Fitting a minibinder to a nonpolar patch with a charged rim

A surface that mixes nonpolar and charged side chains asks two things of a binder. It must cover the nonpolar groups snugly, and it must offer partners to the nearby charges or leave them in water. The site considered here, on a DUF6455 domain-containing protein from Litoreibacter, poses this problem: its helices display leucine, tryptophan and methionine, with arginines close by.

The target sequence, which may be one domain of the protein, is: MGDTRTHLWLTTGMARAVGVDMPAAMHEGLLSQSDYAGMVTSCRKCGFAAECKAWLDRQWGDPVAAPEQCENRNMWNWLARSGVQR

The starting design is a minibinder of 94 residues: MSKEEKYLLLKRLTNYIVKGNRKKAEKVVQKLLDKYGNEPIFSFFEENADDLDEIIVNALKKNGYSEEEYEIRMMFVMDMLMDIFEEEKKKKLQ

Co-folded model of the target and the binder:
């Protein structure tokens, strides 16, 4: 599994790229602390951290869909659809 | 920035992070950006990430925080830093 700090950056950056306000989603009860920890663990299992970082560095402006390779892509789609947006 | 200044700023920032006070943590970072400019502060966080992480982990352990609570605190910190950095990039584009 990948380094925790690296994947905390990637998870936080992905939330922002897909337009999810993660602090607000947790405050509203859409995502528990345990749910978030699970997303970080899934991200740490991802073998594409460098590619993900490069992809995130290119994101600018309007929200985009999470990459198909993202282990958390279904959760990102659900959170983006559920309406706590940046 | 001197090594002593860096250490004192890390302690102050860590205190607000551990307490969950995002607004005061933001003010610390913004004052640094105002005083030193963007590039030295971005480099400082990149170069001292391991030290900052260790200080935060040790402070949270003293308060009995779990690894999940560490992850939440770091998420708040990273989200805050990304907000600040994006706003500074917008100013450069204007």
């Amino acid at each position: 599994m990948g380094d925790t700090r690296t994947h905390l950056w990637l998870t936080t950056g992905m939330a922002r790229a897909v337009g999810v306000d993660m602090p607000a989603a947790m405050h509203e009860g859409l995502l528990s602390q345990s749910d978030y920890a699970g997303m970080v663990t899934s991200c740490r299992k991802c073998g594409f951290a460098a590619e993900c970082k490069a992809w995130l560095d290119r994101q600018w402006g309007d929200p985009v869909a999470a990459p198909e390779q993202c282990e958390n892509r279904n959760m990102w789609n659900w959170l983006a659809r559920s309406g706590v947006q940046r | 920035m001197s090594k002593e200044e860096k250490y004192l700023l890390l302690k102050r920032l860590t205190n607000y992070i551990v307490k969950g006070n995002r607004k005061k943590a933001e003010k610390v970072v913004q004052k640094l950006l105002d005083k030193y400019g963007n590039e030295p502060i971005f480099s400082f966080f990149e170069e001292n990430a391991d030290d900052l992480d260790e200080i935060i982990v040790n402070a949270l352990k003293k308060n009995g925080y779990s690894e999940e609570e560490y992850e939440i605190r770091m998420m708040f910190v990273m989200d805050m830093l990304m907000d600040i950095f994006e706003e500074e990039k917008k100013k450069k584009l204007q």

The binder initially meets the target mainly through its fourth helix, with a little help from its third. Each mutant is made from the best design so far, the incumbent, and compared with it. All structures are computer models, and their effects on binding are predicted rather than measured.

The first mutant combines E68R and M82I in the fourth helix. The binder's Glu68 rests against target Ala37, while its Met82 lies across target Trp9, Thr12, Gly13 and Arg16. The pair is expected to reduce affinity sharply, and no reliable bound structure emerges. Isoleucine branches near the backbone and may fit poorly where flexible methionine lies flat, but the charge reversal at position 68 could also be responsible.

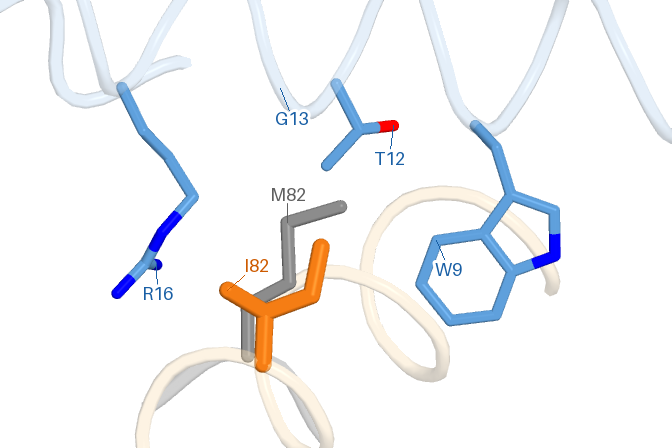
M82I is laid onto the incumbent's pose, with the old side chain gray, the new one orange, and target Trp9, Thr12, Gly13 and Arg16 blue. Only one of the repeated predictions is pictured each time, with dashes for its possible hydrogen bonds; the text goes by what most predictions agree on, which may be fewer bonds.

D50N alters the third helix, where the binder's Asp50 forms a salt bridge with target Arg5. Affinity is expected to stay about the same, so the starting design is kept. Asn50 makes a hydrogen bond to the same arginine, suggesting that in this setting a neutral group of similar shape can stand in for the acid.

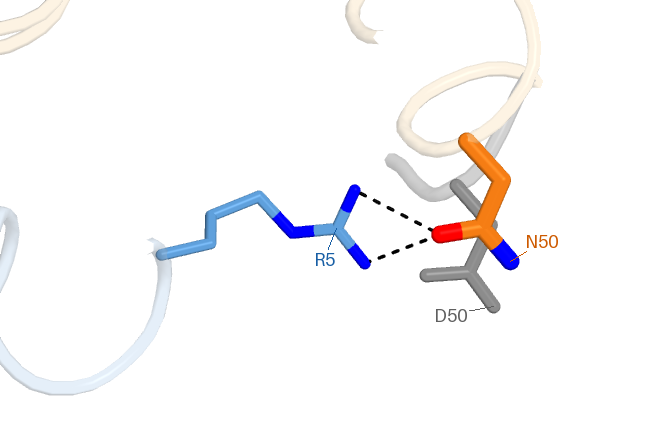
D50N is shown beside target Arg5.

E68S and E71M replace two binder glutamates, the first touching target Ala37 and the second target Leu8, Tyr36 and Val40. No appreciable change in affinity is expected, and neither is adopted. Ser68 only grazes target Gln33 and Ala37, while Met71 keeps the glutamate's partners and adds Ala37. Either both changes are tolerated or a gain at one offsets a loss at the other.

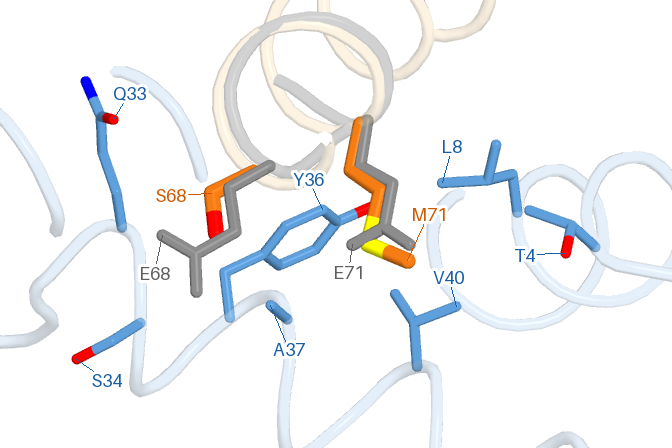
E71M and E68S appear with target Leu8, Gln33, Tyr36, Ala37 and Val40.

Next come A49I and M74V. The binder's Ala49 just brushes target Arg5, and its Met74 leans on target Leu8. These substitutions are expected to reduce affinity greatly. The mutant cannot be placed with confidence, so crowding by isoleucine and the shorter reach of valine are only possibilities. Both new residues also suit helices less well than those they replace.

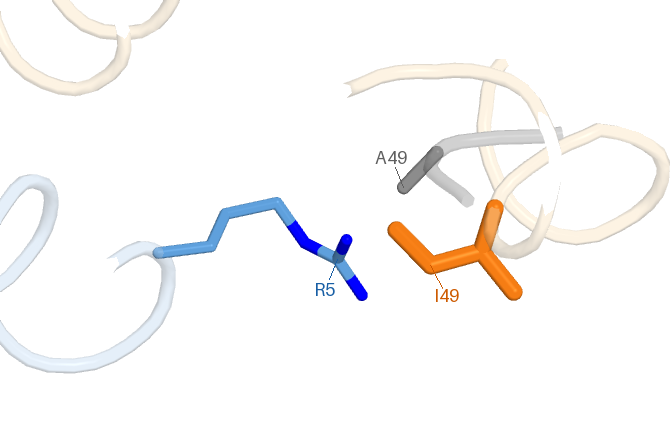
A49I is overlaid on the incumbent's pose near target Arg5.

D79R and D83E change two binder aspartates that each form salt bridges with target Arg16 and Arg86. Asp79 also touches target Pro23 and has a backbone hydrogen bond with Arg16. A large reduction in affinity is expected, with no dependable model of the complex. Putting a positive charge beside two arginines is the likelier cause, although this mutant does not separate the substitutions.

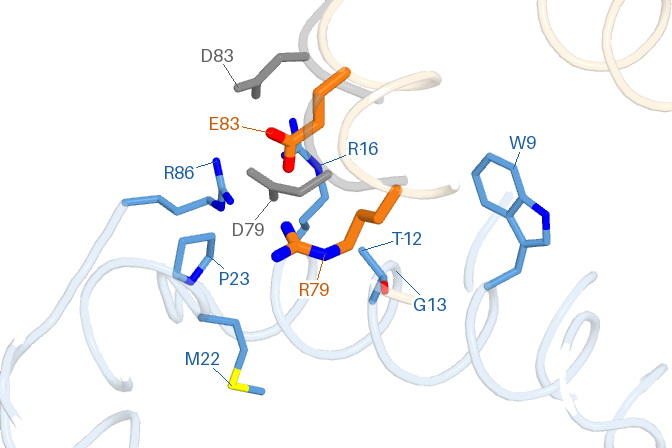
D79R and D83E are laid onto the incumbent's pose by target Arg16, Pro23 and Arg86.

Another mutant pairs D53N with D83E. The binder's Asp53, in the third helix, lies against target Arg5, and its Asp83 bridges target Arg16 and Arg86. This combination is expected to enhance affinity, and it becomes the incumbent, carrying both substitutions forward. Asn53 still touches Arg5, Glu83 bridges only Arg16, and the binder's Asp79 loses its backbone hydrogen bond. These contacts do not explain the gain, which cannot be assigned to either substitution. The tolerance of Glu83 here does point to D79R as the previous mutant's problem.

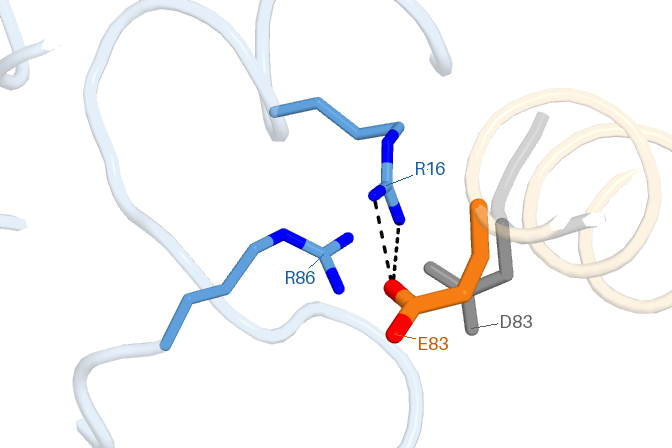
D83E is shown with target Arg16 and Arg86.

A49L enlarges the binder alanine that lightly touches target Arg5. It is expected to reduce affinity steeply. Leu49 reaches target Trp9, while the binder's Glu71 loses contact with target Val40. The added bulk may nudge the binder out of position, which would also fit the earlier mutant containing Ile49. A new nonpolar contact is not necessarily a net gain.

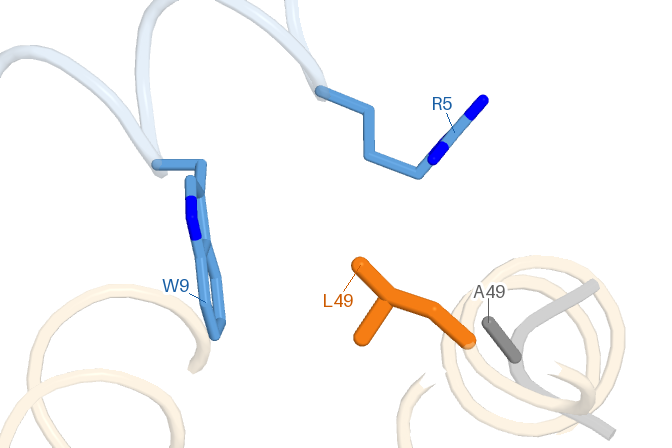
A49L appears alongside target Arg5 and Trp9.

I72N and M78W both fall in the fourth helix. The binder's Ile72 covers target Met26, Gln33 and Tyr36, and its Met78 covers target Leu8, Trp9 and Thr12. Expected affinity falls far below the incumbent's, and the bound arrangement is uncertain. Asparagine may be too polar for the first patch, or tryptophan too bulky for the second, or both.

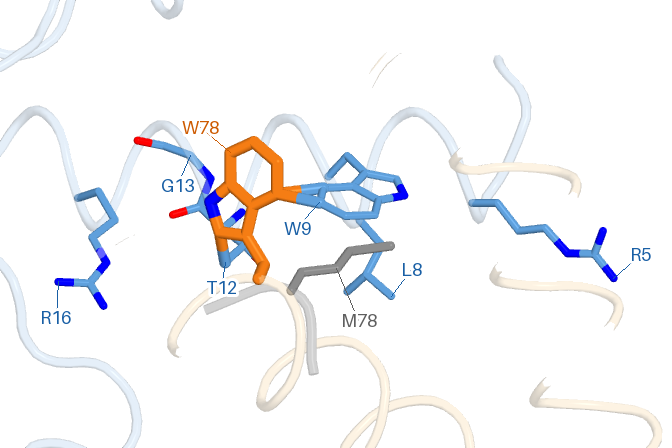
M78W is shown among target residues including Leu8, Trp9 and Thr12.

E71K and I72W change adjacent binder residues. In the incumbent, Glu71 touches target Leu8 and Val40, and Ile72 touches target Met26, Gln33 and Tyr36. Together they are expected to reduce affinity substantially. Lys71 lies against target Leu8, Tyr36 and Ala37, Trp72 keeps Met26 and Gln33 but loses Tyr36, and the binder's Glu68 picks up target Ser34. The large ring may not settle where isoleucine does, though the charge reversal could matter as much.

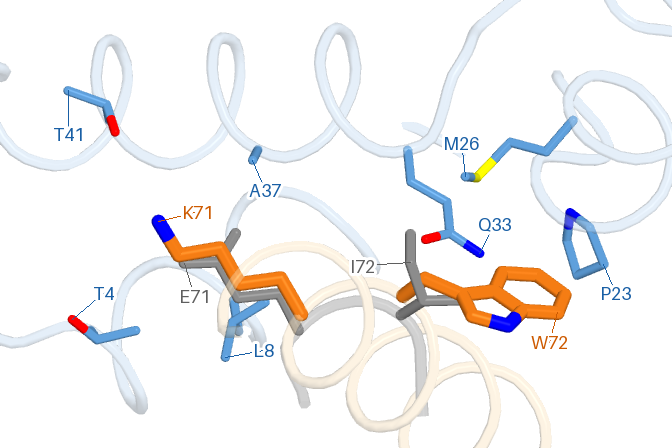
E71K and I72W appear with target Leu8, Met26, Gln33 and Ala37.

D50H places histidine where the binder's Asp50 pairs with target Arg5. This single substitution is expected to reduce affinity severely and leaves no trustworthy pose. Since asparagine is tolerated in the starting design, lost charge alone is an incomplete explanation. The ring may fit badly, or the charge may matter more now that binder position 53 is neutral.

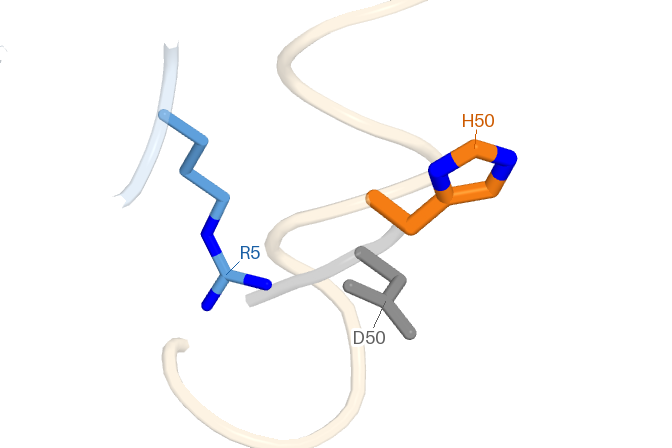
D50H is shown next to target Arg5.

R22T and E71K involve different helices. The binder's Arg22, in the second helix, scarcely reaches target Pro23, while its Glu71 contacts target Leu8 and Val40. A steep reduction in affinity is expected, and the model finds no convincing placement. Both mutants containing Lys71 fare poorly, which casts suspicion on a positive charge there without isolating it.

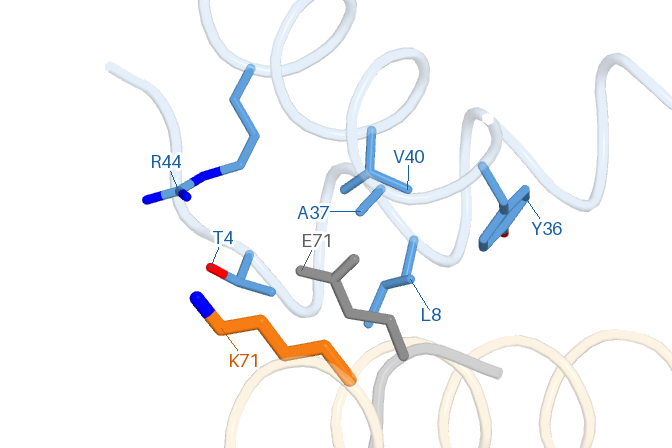
E71K is overlaid on the incumbent's pose near target Leu8, Tyr36, Val40 and Arg44.

In the mutant with E68Q and M75N, the replaced glutamate touches target Ala37, and the replaced methionine nestles against target Met22, Pro23 and Tyr36. The changes are expected to reduce affinity by a wide margin. No reliable contacts can be read, but a short polar amide seems a poor match for the methionine's nonpolar surroundings. E68Q is chemically the milder change.

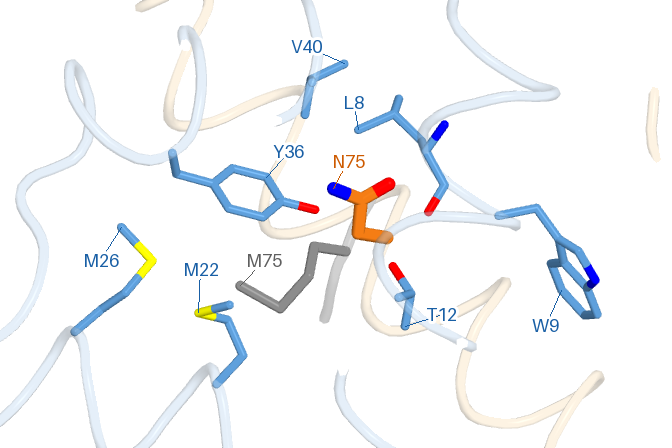
M75N is laid onto the incumbent's pose among target Met22, Met26 and Tyr36.

M82F substitutes an aromatic ring for the binder methionine spanning target Trp9, Thr12, Gly13 and Arg16. It is expected to reduce affinity. Phe82 touches the same residues, so the contacts alone do not explain the loss. A flexible, unbranched chain may follow this surface more closely, an idea consistent with the mutant containing Ile82.

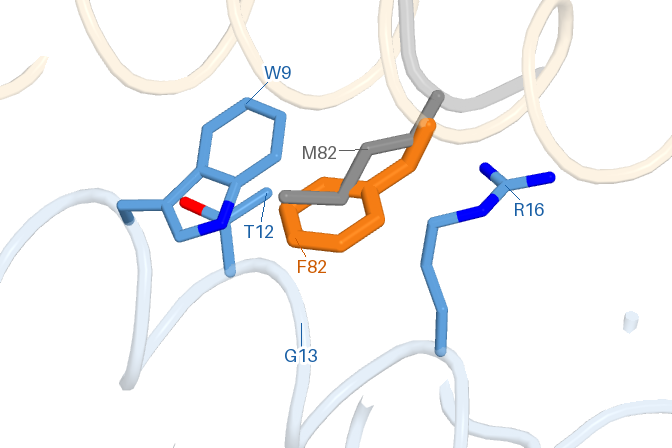
M82F is shown against target Trp9, Thr12, Gly13 and Arg16.

I72D introduces an acid where the binder's Ile72 meets target Met26, Gln33 and Tyr36. Predicted affinity drops sharply, and no bound pose is well supported. Aspartate probably gives up nonpolar packing while paying a price to shed water. Together with the asparagine and tryptophan mutants, this suggests a preference for a nonpolar side chain of moderate size.

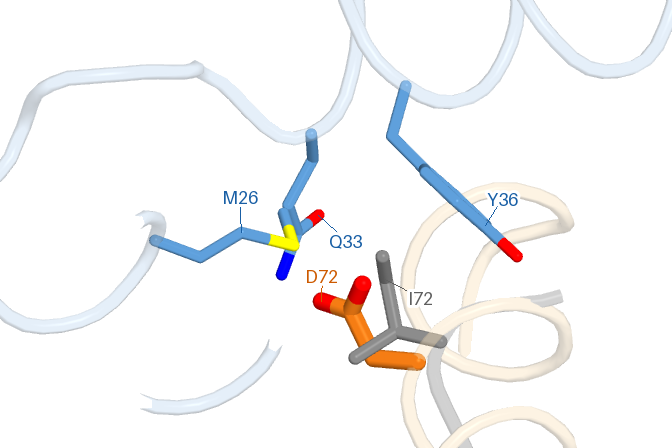
I72D is overlaid on the incumbent's pose with target Met26, Gln33 and Tyr36.

D50N returns alongside E68K, altering the binder residues that bridge target Arg5 and touch target Ala37, respectively. The pair is expected to reduce affinity greatly, with no credible complex to inspect. Lys68 is suspect, because the mutant with Arg68 also fares badly. However, the earlier tolerance of D50N may not transfer: with Asn53 present, it removes the remaining acid in contact with Arg5.

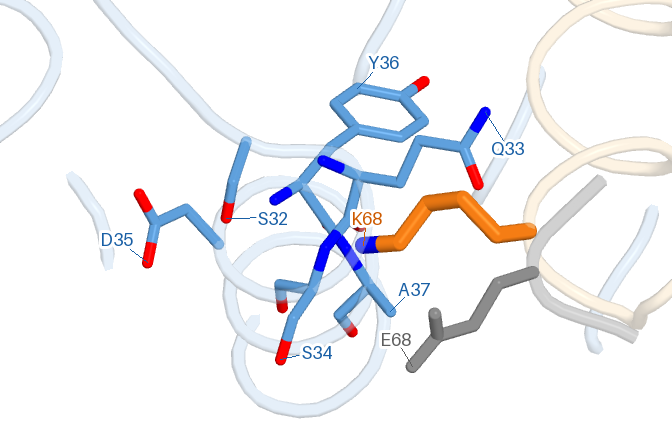
E68K is laid onto the incumbent's pose beside target Gln33, Ser34, Asp35 and Ala37.

F76K replaces the binder's Phe76, a fourth-helix residue resting on target Pro23. This substitution is expected to enhance affinity greatly, and it joins D53N and D83E in the new incumbent. Lys76 still touches Pro23, but contacts shift elsewhere. The binder's Pro40 gains target Asp57, and its Phe42 gains target Trp9 and Leu10. Meanwhile its Glu68 leaves target Ala37, and its Tyr70 and Glu71 leave target Leu8. Lysine can pack with its carbon chain while keeping its charged tip in water. The benefit may come from a reseating that engages the third helix more fully, though the local contact does not reveal why this happens.

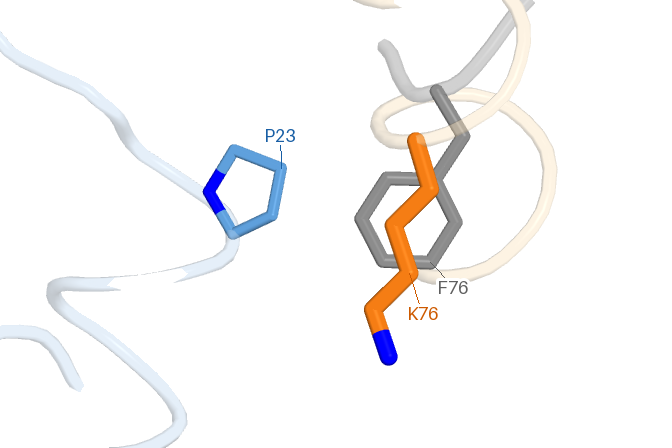
F76K is shown with target Pro23.

I41L and S43D lie at the start of the third helix. The binder's Ile41 skims target Trp60, and its Ser43 makes backbone and side-chain hydrogen bonds with target Asp57. Reduced affinity is expected, so the incumbent stands. Asp43 forms a salt bridge with target Lys53, the binder's Leu41 and Phe42 make backbone hydrogen bonds with Asp57, and its Glu46 reaches target Thr6. However, Phe42 leaves target Trp9 and Leu10, and the binder's Pro40 leaves Asp57. The new polar contacts may not repay that lost packing.

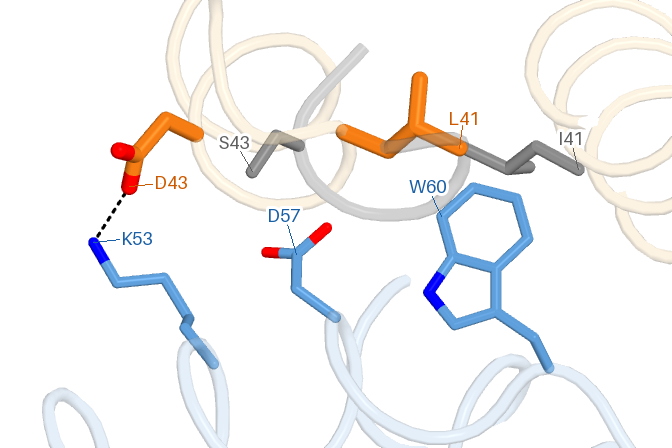
S43D and I41L appear with target Lys53, Asp57 and Trp60.

K89I changes a binder lysine near the end of the fourth helix that lies against target Trp60. It is expected to leave affinity essentially unchanged and is not kept. Ile89 has no consistent target contact, while the binder's Phe42 gains a backbone hydrogen bond with target Asp57. The lysine's contact may contribute little, or the new bond may compensate.

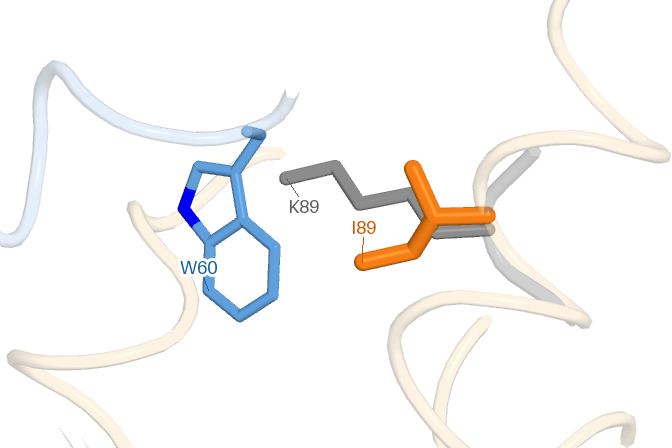
K89I is shown near target Trp60.

The best design overall carries D53N, F76K and D83E. Its interface is confidently modelled, and its predicted affinity is far higher than that of the starting design.

Its sequence is: MSKEEKYLLLKRLTNYIVKGNRKKAEKVVQKLLDKYGNEPIFSFFEENADDLNEIIVNALKKNGYSEEEYEIRMMKVMDMLMEIFEEEKKKKLQ

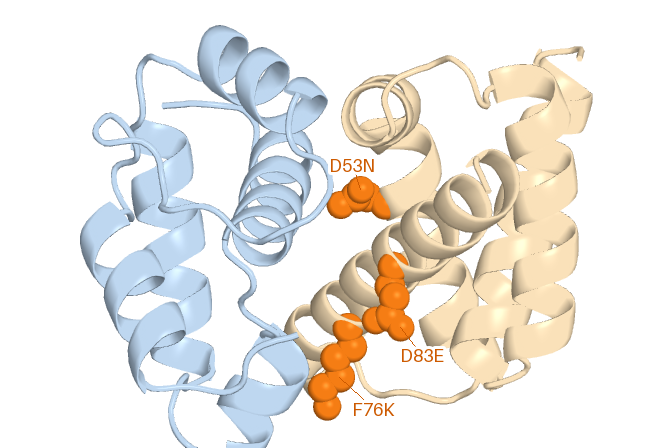
The whole final complex shows the target in pale blue and the binder in pale orange, with the D53N, F76K and D83E side chains as orange spheres.

For this target, the predictions favor a center of moderately sized nonpolar side chains. The binder's Met78 and Met82 cover the target helix around Trp9 and Thr12, while its Ile72 and Met75 cover the patch around target Met26. Single substitutions support keeping Ile72 and Met82, whereas the case for Met75 and Met78 rests on paired changes. From the third helix, the binder's Phe42, Phe45 and Leu52 also gather around target Trp9.

At the rim, the predictions favor acids facing the target's positive charges. The binder's Asp79 and Glu83 bridge target Arg16 and Arg86 in the final model, and its Glu86 also bridges Arg16. Its Asp50 pairs with target Arg5, and its Glu46 with target Lys53. Neutral polar groups fill in, with the binder's Ser43 hydrogen bonding to target Asp57 and its Asn53 to target Trp9. At binder position 76, lysine is strongly preferred to phenylalanine.

The predictions argue against added bulk at binder position 49, histidine at 50, an acid at 72 and phenylalanine at 82. Less certainly, because the evidence comes from paired substitutions, they discourage positive charges at 68, 71 and 79, a short polar residue at 75 and a large ring at 78. They favor keeping the nonpolar fit intact over adding contacts that disturb it.